# Designing a nanobody against a Cerasicoccus CRM domain-containing protein

The target is a CRM domain-containing protein from Cerasicoccus: MLTSAEKKKLRGMAQRLPNHAHVGKLGLTDSLVAELELMLKRQQLVKVKFIVDRDAMKAVISDIEQRTTCECVGHVGKTAAFYRAKPKTEAEAK

The starting nanobody, numbered sequentially rather than by an antibody scheme: QVQLVESGGGLVQVGGSLRLSCVVSGSIFGLATVGWYRQAPGKRREMVADIDILDSTTYAGSVKGRFTISRDNAKKTSYLQMNNVKPEDTGVYYCRLEGPHDYWGQGTQVTVSS

Modelled complex:
Amino acid sequence: MLTSAEKKKLRGMAQRLPNHAHVGKLGLTDSLVAELELMLKRQQLVKVKFIVDRDAMKAVISDIEQRTTCECVGHVGKTAAFYRAKPKTEAEAK
Amino acid sequence: QVQLVESGGGLVQVGGSLRLSCVVSGSIFGLATVGWYRQAPGKRREMVADIDILDSTTYAGSVKGRFTISRDNAKKTSYLQMNNVKPEDTGVYYCRLEGPHDYWGQGTQVTVSS
Repeated sequence: MLTSAEKKKLRGMAQRLPNHAHVGKLGLTDSLVAELELMLKRQQLVKVKFIVDRDAMKAVISDIEQRTTCECVGHVGKTAAFYRAKPKTEAEAK
Repeated sequence: QVQLVESGGGLVQVGGSLRLSCVVSGSIFGLATVGWYRQAPGKRREMVADIDILDSTTYAGSVKGRFTISRDNAKKTSYLQMNNVKPEDTGVYYCRLEGPHDYWGQGTQVTVSS
């Protein structure tokens, strides 16, 4: 799992990122999960904008972490950043 | 527009050392995984090393202990230090920037001679 120092570094990086995905009133749909999965395979840090209330946002954050095996490194207002480590395999090219 | 330019290739004797550089322009360099790949004639391009946004490194088994990848975010440059080179290290070396888009350089030739 990420250390506190690593999370702080990732939060700093996330401030300069655009929103890569949005969660609206339909919540975390299967198609949005598939989209997040593809983005996390291509980049280790993804920023998500939430167009829902704060209680719903907290639930969706947890759901994203579980379904895509990633870690929320923090949130500001209704945006959150998610990190997933690159799989460590010898000689694998992706 | 993002451009990657490799340099530092050339002729090196078996057991020698060589350092490759990859300079990146027009991107947010520190937000992507930088990789080095190589291709020998008649073979597929293979991963040699990469370094992620937290500076965690991964190496192909064939180069582990001999090659070192690093990066300097201020210079937007990645380095591949090649030590104790072997004939099988001969090939064209490419840098790759992995992110929302996948970018490759044009490559630099490394030739290991005895």

All structures and effects on binding here are computed estimates, untested by experiment.

## CDR1 and the neighboring loops

Does predicted binding go up, down or stay flat after the nanobody mutations p.Gly30Tyr and p.Leu54Tyr? Down, sharply. In the starting design, our initial template, Gly30 grazes the target's Met13, while Leu54 in CDR2 rests against its Leu10 and Tyr83. The mutant has no reliable pose, so contacts cannot show which ring is responsible.

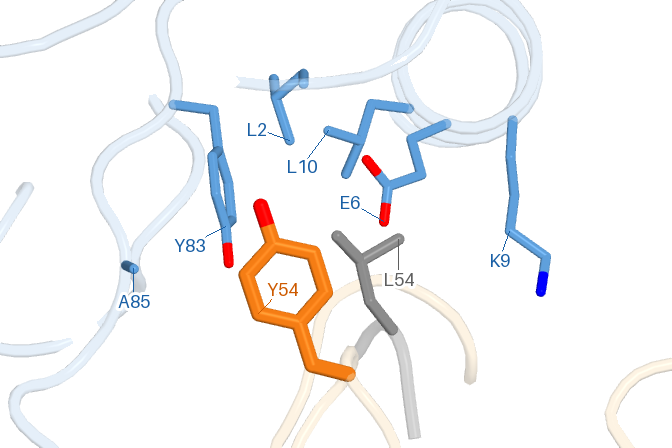
The p.Leu54Tyr site with target Leu10 and Tyr83; close-ups show old side chains in gray, new ones in orange and target residues in blue. Here and below, any dashes link polar atoms that lie close in one sampled model; only those that persist from model to model count as bonds in the text.

Do p.Leu31Tyr and p.Arg96Ile compromise binding? No, they are predicted to strengthen it, and this mutant becomes the template. Leu31 lies against the target's Met13 and Leu17. In a shifted pose, Tyr31 keeps both, reaches Gln43 and Leu45, and hydrogen-bonds to the Met13 backbone, while its own backbone pairs with that of Gln44. Position 96 makes no lasting contact either way, so tyrosine is the likelier contributor.

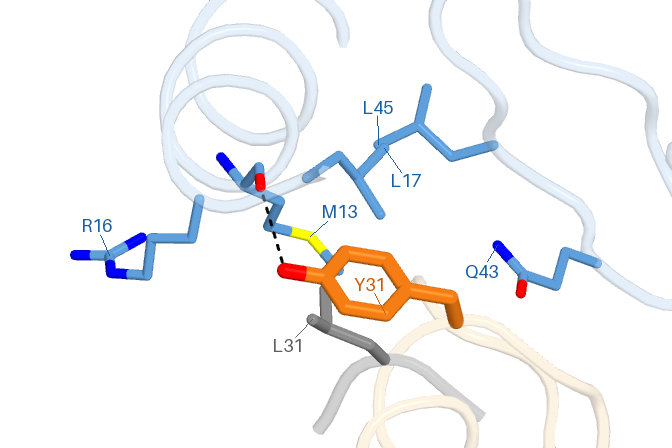
The p.Leu31Tyr site with target Met13, Leu17, Gln43 and Leu45.

Would p.Ser56Lys and p.Pro100Phe be worth keeping? Yes, modeled binding improves, and both join the template. Ser56 has no stable partner at this stage, whereas Lys56 forms a salt bridge with the target's Glu6. In CDR3, Pro100 touches the target's Lys41 and Arg42, and Phe100 only Arg42. Pairing opposite charges and placing a ring against arginine could both help.

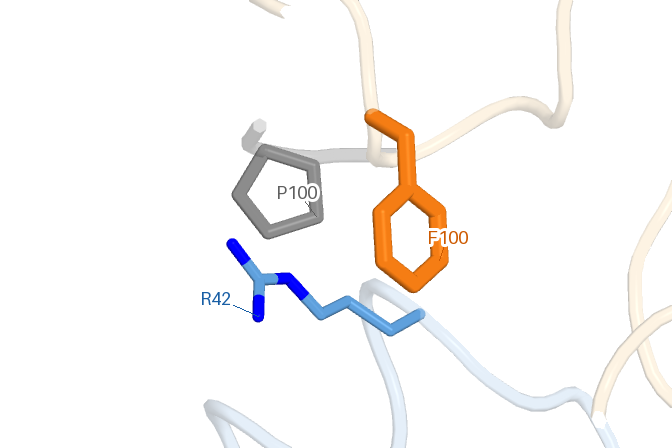
The p.Pro100Phe site with target Arg42, the old binder laid onto the new pose.

Are p.Thr33Tyr and p.Gly99Trp enhancing, neutral or detrimental? Strongly detrimental, the prediction says. Tyr33 still touches the target's Lys86 but lacks threonine's hydrogen bond to Gln44. Gly99 only brushes the target's Lys41 and Arg42, while Trp99 lands on Leu17. The pose moves and the nanobody's Tyr31 loses its hold on Gln44 and Leu45, suggesting that the added bulk displaces it.

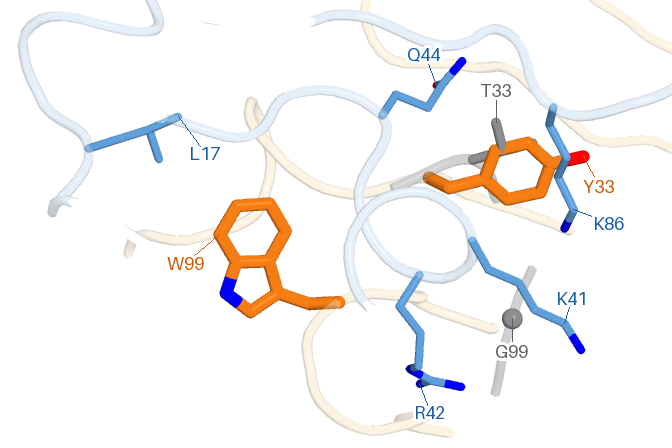
The p.Thr33Tyr and p.Gly99Trp sites with target Leu17, Arg42, Gln44 and Lys86.

## Around the target's Leu10, Met13 and Tyr83

Do p.Tyr31His and p.Leu54Phe weaken or strengthen predicted binding? They weaken it greatly. In the template, Tyr31 spans the target's Met13, Leu17 and Leu45, and Leu54 meets its Glu6, Lys9, Leu10 and Tyr83. No trustworthy pose emerges for the mutant, and either mutation could be the cause.

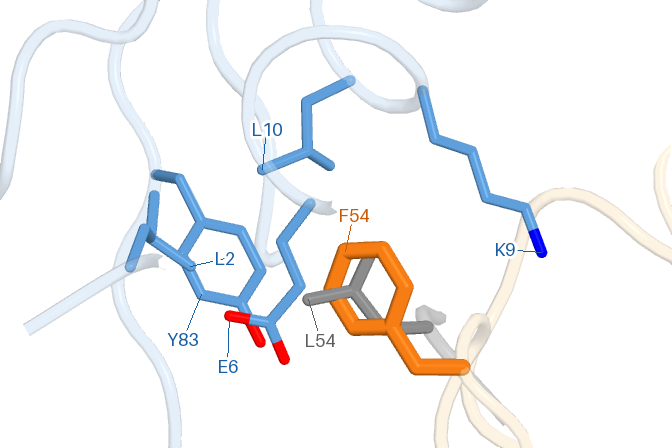
The p.Leu54Phe site with target Glu6, Lys9, Leu10 and Tyr83.

Up, down or flat after p.Ile53Tyr? Predicted binding goes far down. Ile53 nestles among the target's Leu10, Met13, Gln44 and Tyr83, its backbone hydrogen-bonded to Gln44. This mutation alone leaves the model unable to place the nanobody confidently, perhaps because a long, rigid ring cannot fit where a compact aliphatic side chain does.

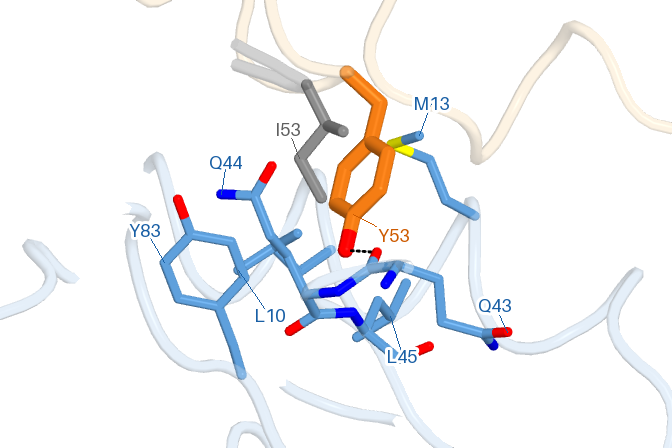
The p.Ile53Tyr site with target Leu10, Met13, Gln44 and Tyr83.

## Around the target's Gln44, Lys86 and Arg42

Does p.Thr33Ile compromise binding? It doesn't; predicted binding strengthens, and Ile33 enters the template. Thr33 hydrogen-bonds to the target's Gln44 and touches Lys86. Isoleucine gives up that bond but packs against both, and the nanobody's Asp52 now meets Gln44 too. Covering the carbon stems of these polar residues appears to be worth more than the hydrogen bond.

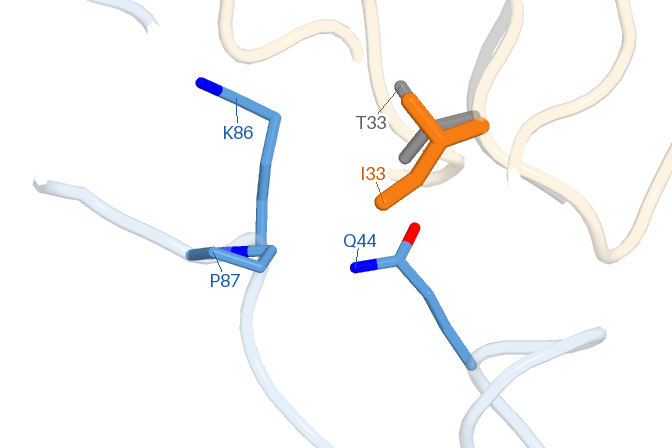
The p.Thr33Ile site with target Gln44 and Lys86.

Would p.Asp52Glu and p.Phe100Leu be worth adopting? No, computed binding declines. Glu52 keeps aspartate's contacts with the target's Gln44 and Lys86 and adds a hydrogen bond to Gln44. Leu100 leaves the target's Arg42 for His20, Met39 and Gln43. The pose shift also pulls the nanobody's Tyr31 off Met13, which may outweigh the new contacts.

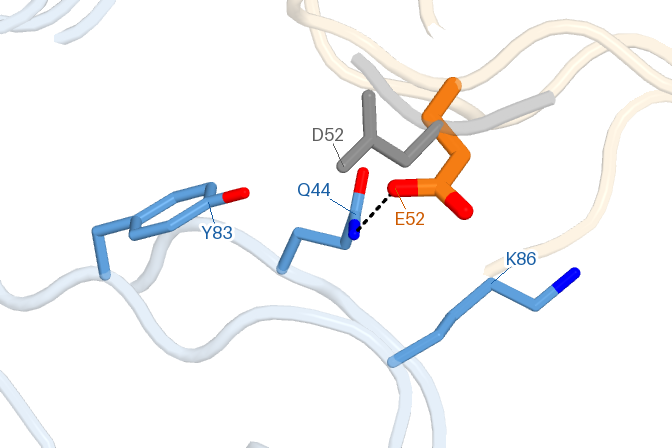
The p.Asp52Glu site with target Gln44, Tyr83 and Lys86.

How do p.Gly30Tyr and p.Phe100Leu affect modeled affinity? They are about neutral, and the template stands. Tyr30 skims the target's Met13 just as glycine does, and this time Leu100 stays on Arg42 like phenylalanine. Both seem tolerable, which points suspicion at p.Leu54Tyr and p.Asp52Glu in the earlier pairs.

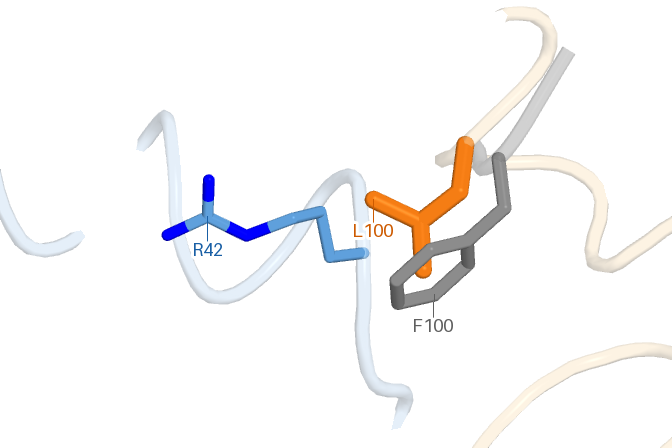
The p.Phe100Leu site with target Arg42.

Do p.Leu54Ile and p.Gly99Tyr weaken or strengthen binding? They are expected to weaken it. Ile54 preserves leucine's contacts with the target's Glu6, Leu10 and Tyr83. Tyr99, however, trades glycine's backbone hydrogen bond to the target's Arg42 for contact with Gln43. As in the Trp99 mutant, the pose moves and the nanobody's Tyr31 loses Gln44 and Leu45, hinting that position 99 has little room.

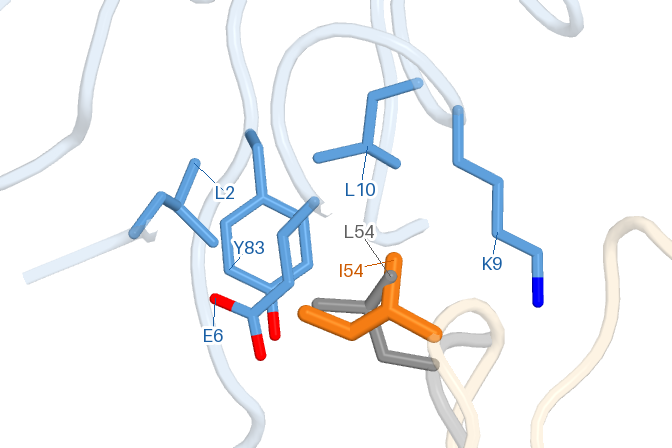
The p.Leu54Ile site with target Glu6, Leu10 and Tyr83.

Is predicted binding up, down or flat after p.Ile28Val and p.Thr57Asp? Essentially flat, so neither is kept. Val28 touches the target's Gln43 as isoleucine does, and Asp57, like threonine, hardly reaches Lys86. The new charge finds no salt bridge.

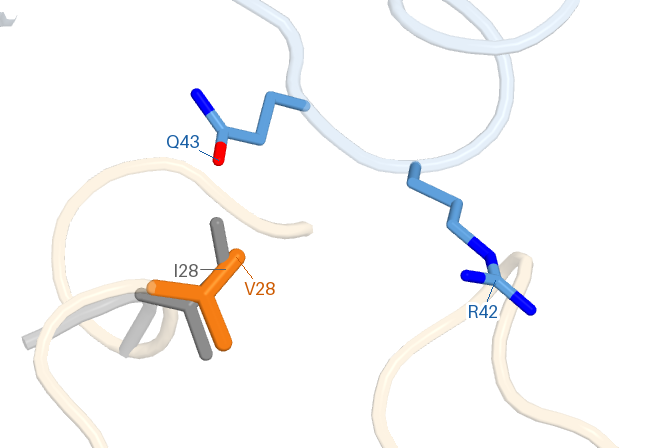
The p.Ile28Val site with target Arg42 and Gln43.

## CDR1 and CDR2 across the target's helix and strands

Do p.Tyr31His and p.Ile33Ser compromise binding? Yes, severely, according to the model. His31 retains the target's Leu17 and the backbone bond with Gln44, but loses Met13 and Leu45. Ser33 still touches the target's Lys86 and swaps packing on Gln44 for a hydrogen bond. Both side chains are smaller and more polar, and probably cover this surface less well.

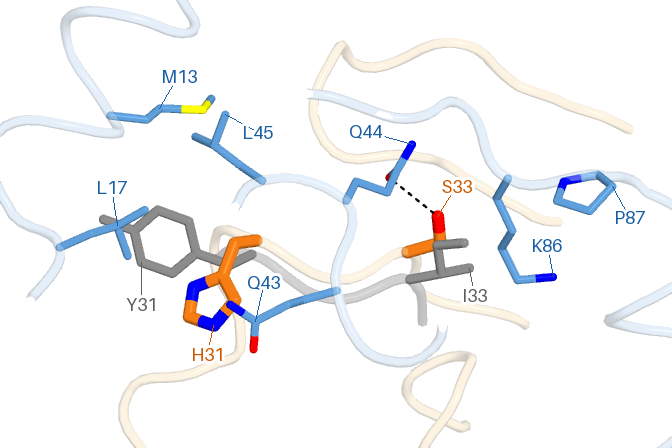
The p.Tyr31His and p.Ile33Ser sites with target Met13, Leu17, Gln44, Leu45 and Lys86.

Would p.Ile53Asn and p.Phe100Glu be worth keeping? No, predicted binding falls steeply, with no dependable pose. Asparagine puts a polar amide where Ile53 meets the target's Leu10, Met13 and Tyr83, a plausible mismatch. Glutamate might be expected to pair with the target's Arg42, Phe100's partner, but its effect cannot be separated.

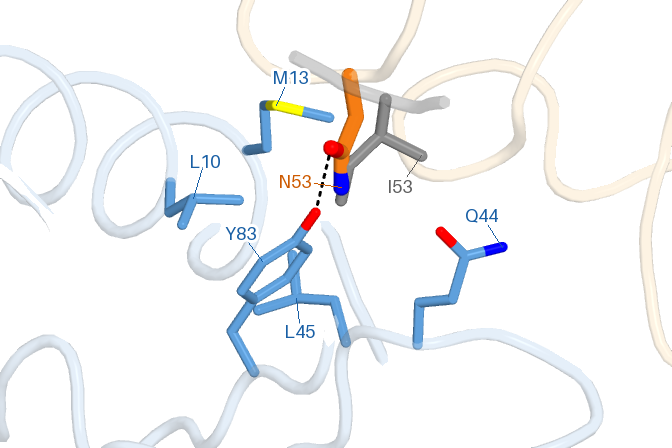
The p.Ile53Asn site with target Leu10, Met13, Gln44 and Tyr83.

Are p.Asp50Asn and p.Thr57Tyr enhancing, neutral or detrimental? Roughly neutral in the prediction, leaving the template unchanged. Asp50's salt bridge with the target's Lys86 becomes a hydrogen bond from Asn50, so the charge looks dispensable. Tyr57 stays on the fringe of Lys86, like threonine.

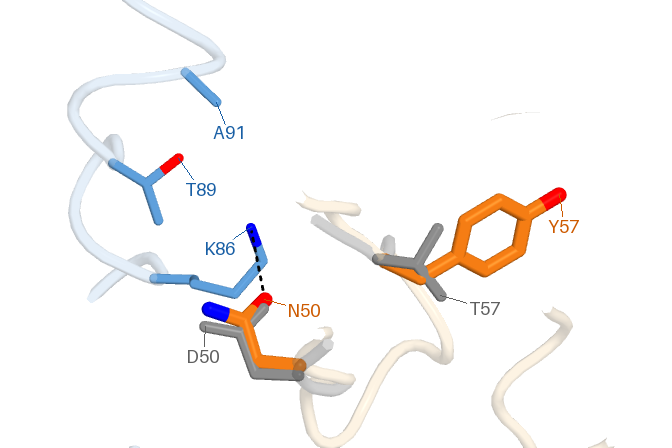
The p.Asp50Asn and p.Thr57Tyr sites with target Lys86, Thr89 and Ala91.

Do p.Leu54His and p.Phe100Glu weaken or strengthen modeled binding? They weaken it drastically. Polar groups replace hydrophobic ones against the target's Leu10 and Tyr83 (position 54) and Arg42 (position 100). The pose is again too uncertain to interpret, and Glu100, shared with the Asn53 mutant, could be responsible in both.

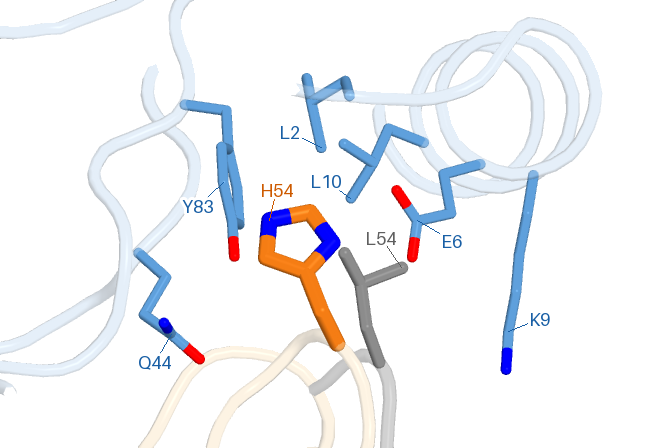
The p.Leu54His site with target Glu6, Leu10 and Tyr83, the mutant laid onto the earlier design's pose.

Up, down or flat after p.Tyr31Asn? Down, in the prediction. Asn31 keeps the backbone bond with the target's Gln44 and touches Gln43, but gives up Met13, Leu17 and Leu45. The nanobody's Ile53 also loses Met13. This lone mutation shows that the side chain matters, probably because tyrosine both covers the hydrophobic patch and reaches the Met13 backbone.

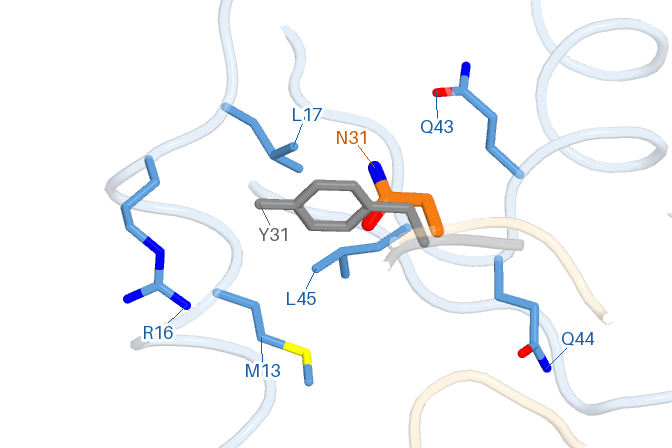
The p.Tyr31Asn site with target Met13, Leu17, Gln43, Gln44 and Leu45.

## The rim of the interface

Does p.Thr58Glu compromise binding? No, predicted binding is about the same, and the template stays. Thr58 hydrogen-bonds to the target's Lys86 and touches Glu92. Glu58 forms a salt bridge with Lys86 instead, but the nanobody's Asp52 loses contact with Gln44 and Lys86, possibly canceling any gain.

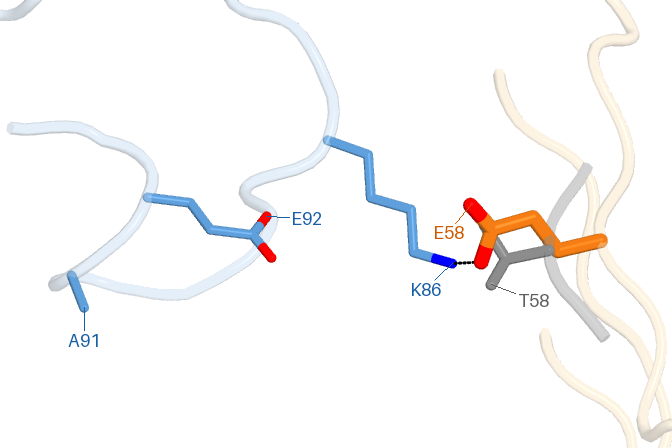
The p.Thr58Glu site with target Lys86, Ala91 and Glu92.

Would p.Leu54Phe and p.Phe100Leu be worth adopting? No, computed binding drops heavily. Phe54 adds the target's Leu2 and Lys9 to leucine's partners, and Leu100 shifts toward His20, Met39 and Gln43, with backbone bonds to Arg42 and Gln43. Yet the pose moves and the nanobody's Tyr31 loses Met13. Since Leu100 is tolerated alongside Tyr30, the ring at 54 is the likelier cause.

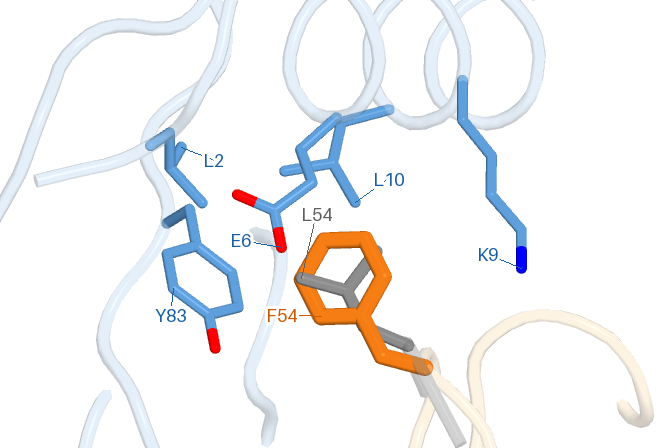
The p.Leu54Phe site with target Leu2, Glu6, Lys9, Leu10 and Tyr83.

## What this target wants

The best design carries p.Leu31Tyr, p.Thr33Ile, p.Ser56Lys, p.Arg96Ile and p.Pro100Phe. It is predicted to bind far better than the start, with a confidently modeled interface.

Its sequence is: QVQLVESGGGLVQVGGSLRLSCVVSGSIFGYAIVGWYRQAPGKRREMVADIDILDKTTYAGSVKGRFTISRDNAKKTSYLQMNNVKPEDTGVYYCILEGFHDYWGQGTQVTVSS

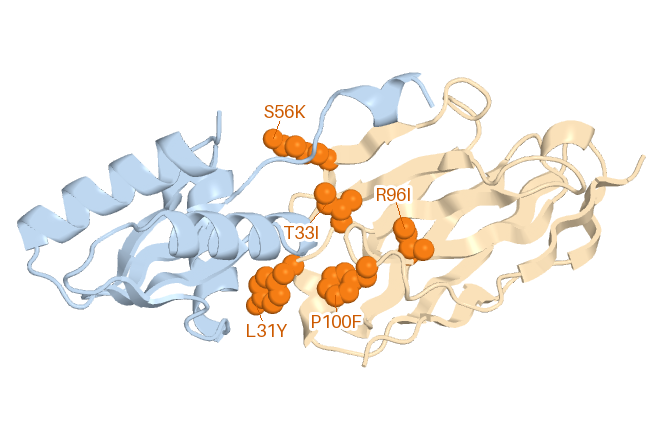
The final complex, target in pale blue and nanobody in pale orange, with side chains that differ from the start as orange spheres.

The predictions favor a closely fitted, largely hydrophobic center. That means tyrosine at nanobody position 31 over the target's Met13, Leu17 and Leu45, isoleucine at 33 against its Gln44 and Lys86, and isoleucine at 53 and leucine at 54 against its Leu10 and Tyr83.

Around that center, the favored design pairs its Asp55 and Lys56 with the target's Lys9 and Glu6. It offers the target's Lys86 a polar partner at 50, and its Arg42 a glycine backbone at 99 and a hydrophobic side chain at 100. Nanobody positions 28, 30, 57 and 58 tolerate the substitutions tried.

The models argue against tyrosine at 53 and smaller polar residues at 31. From paired mutations only, they also discourage rings at 33, 54 or 99, serine at 33, asparagine at 53 and glutamate at 52 or 100. Above all, avoid buying new contacts by dislodging the nanobody's Tyr31: every mutant that pulls it off the target's Met13 or Leu45 is predicted to bind worse.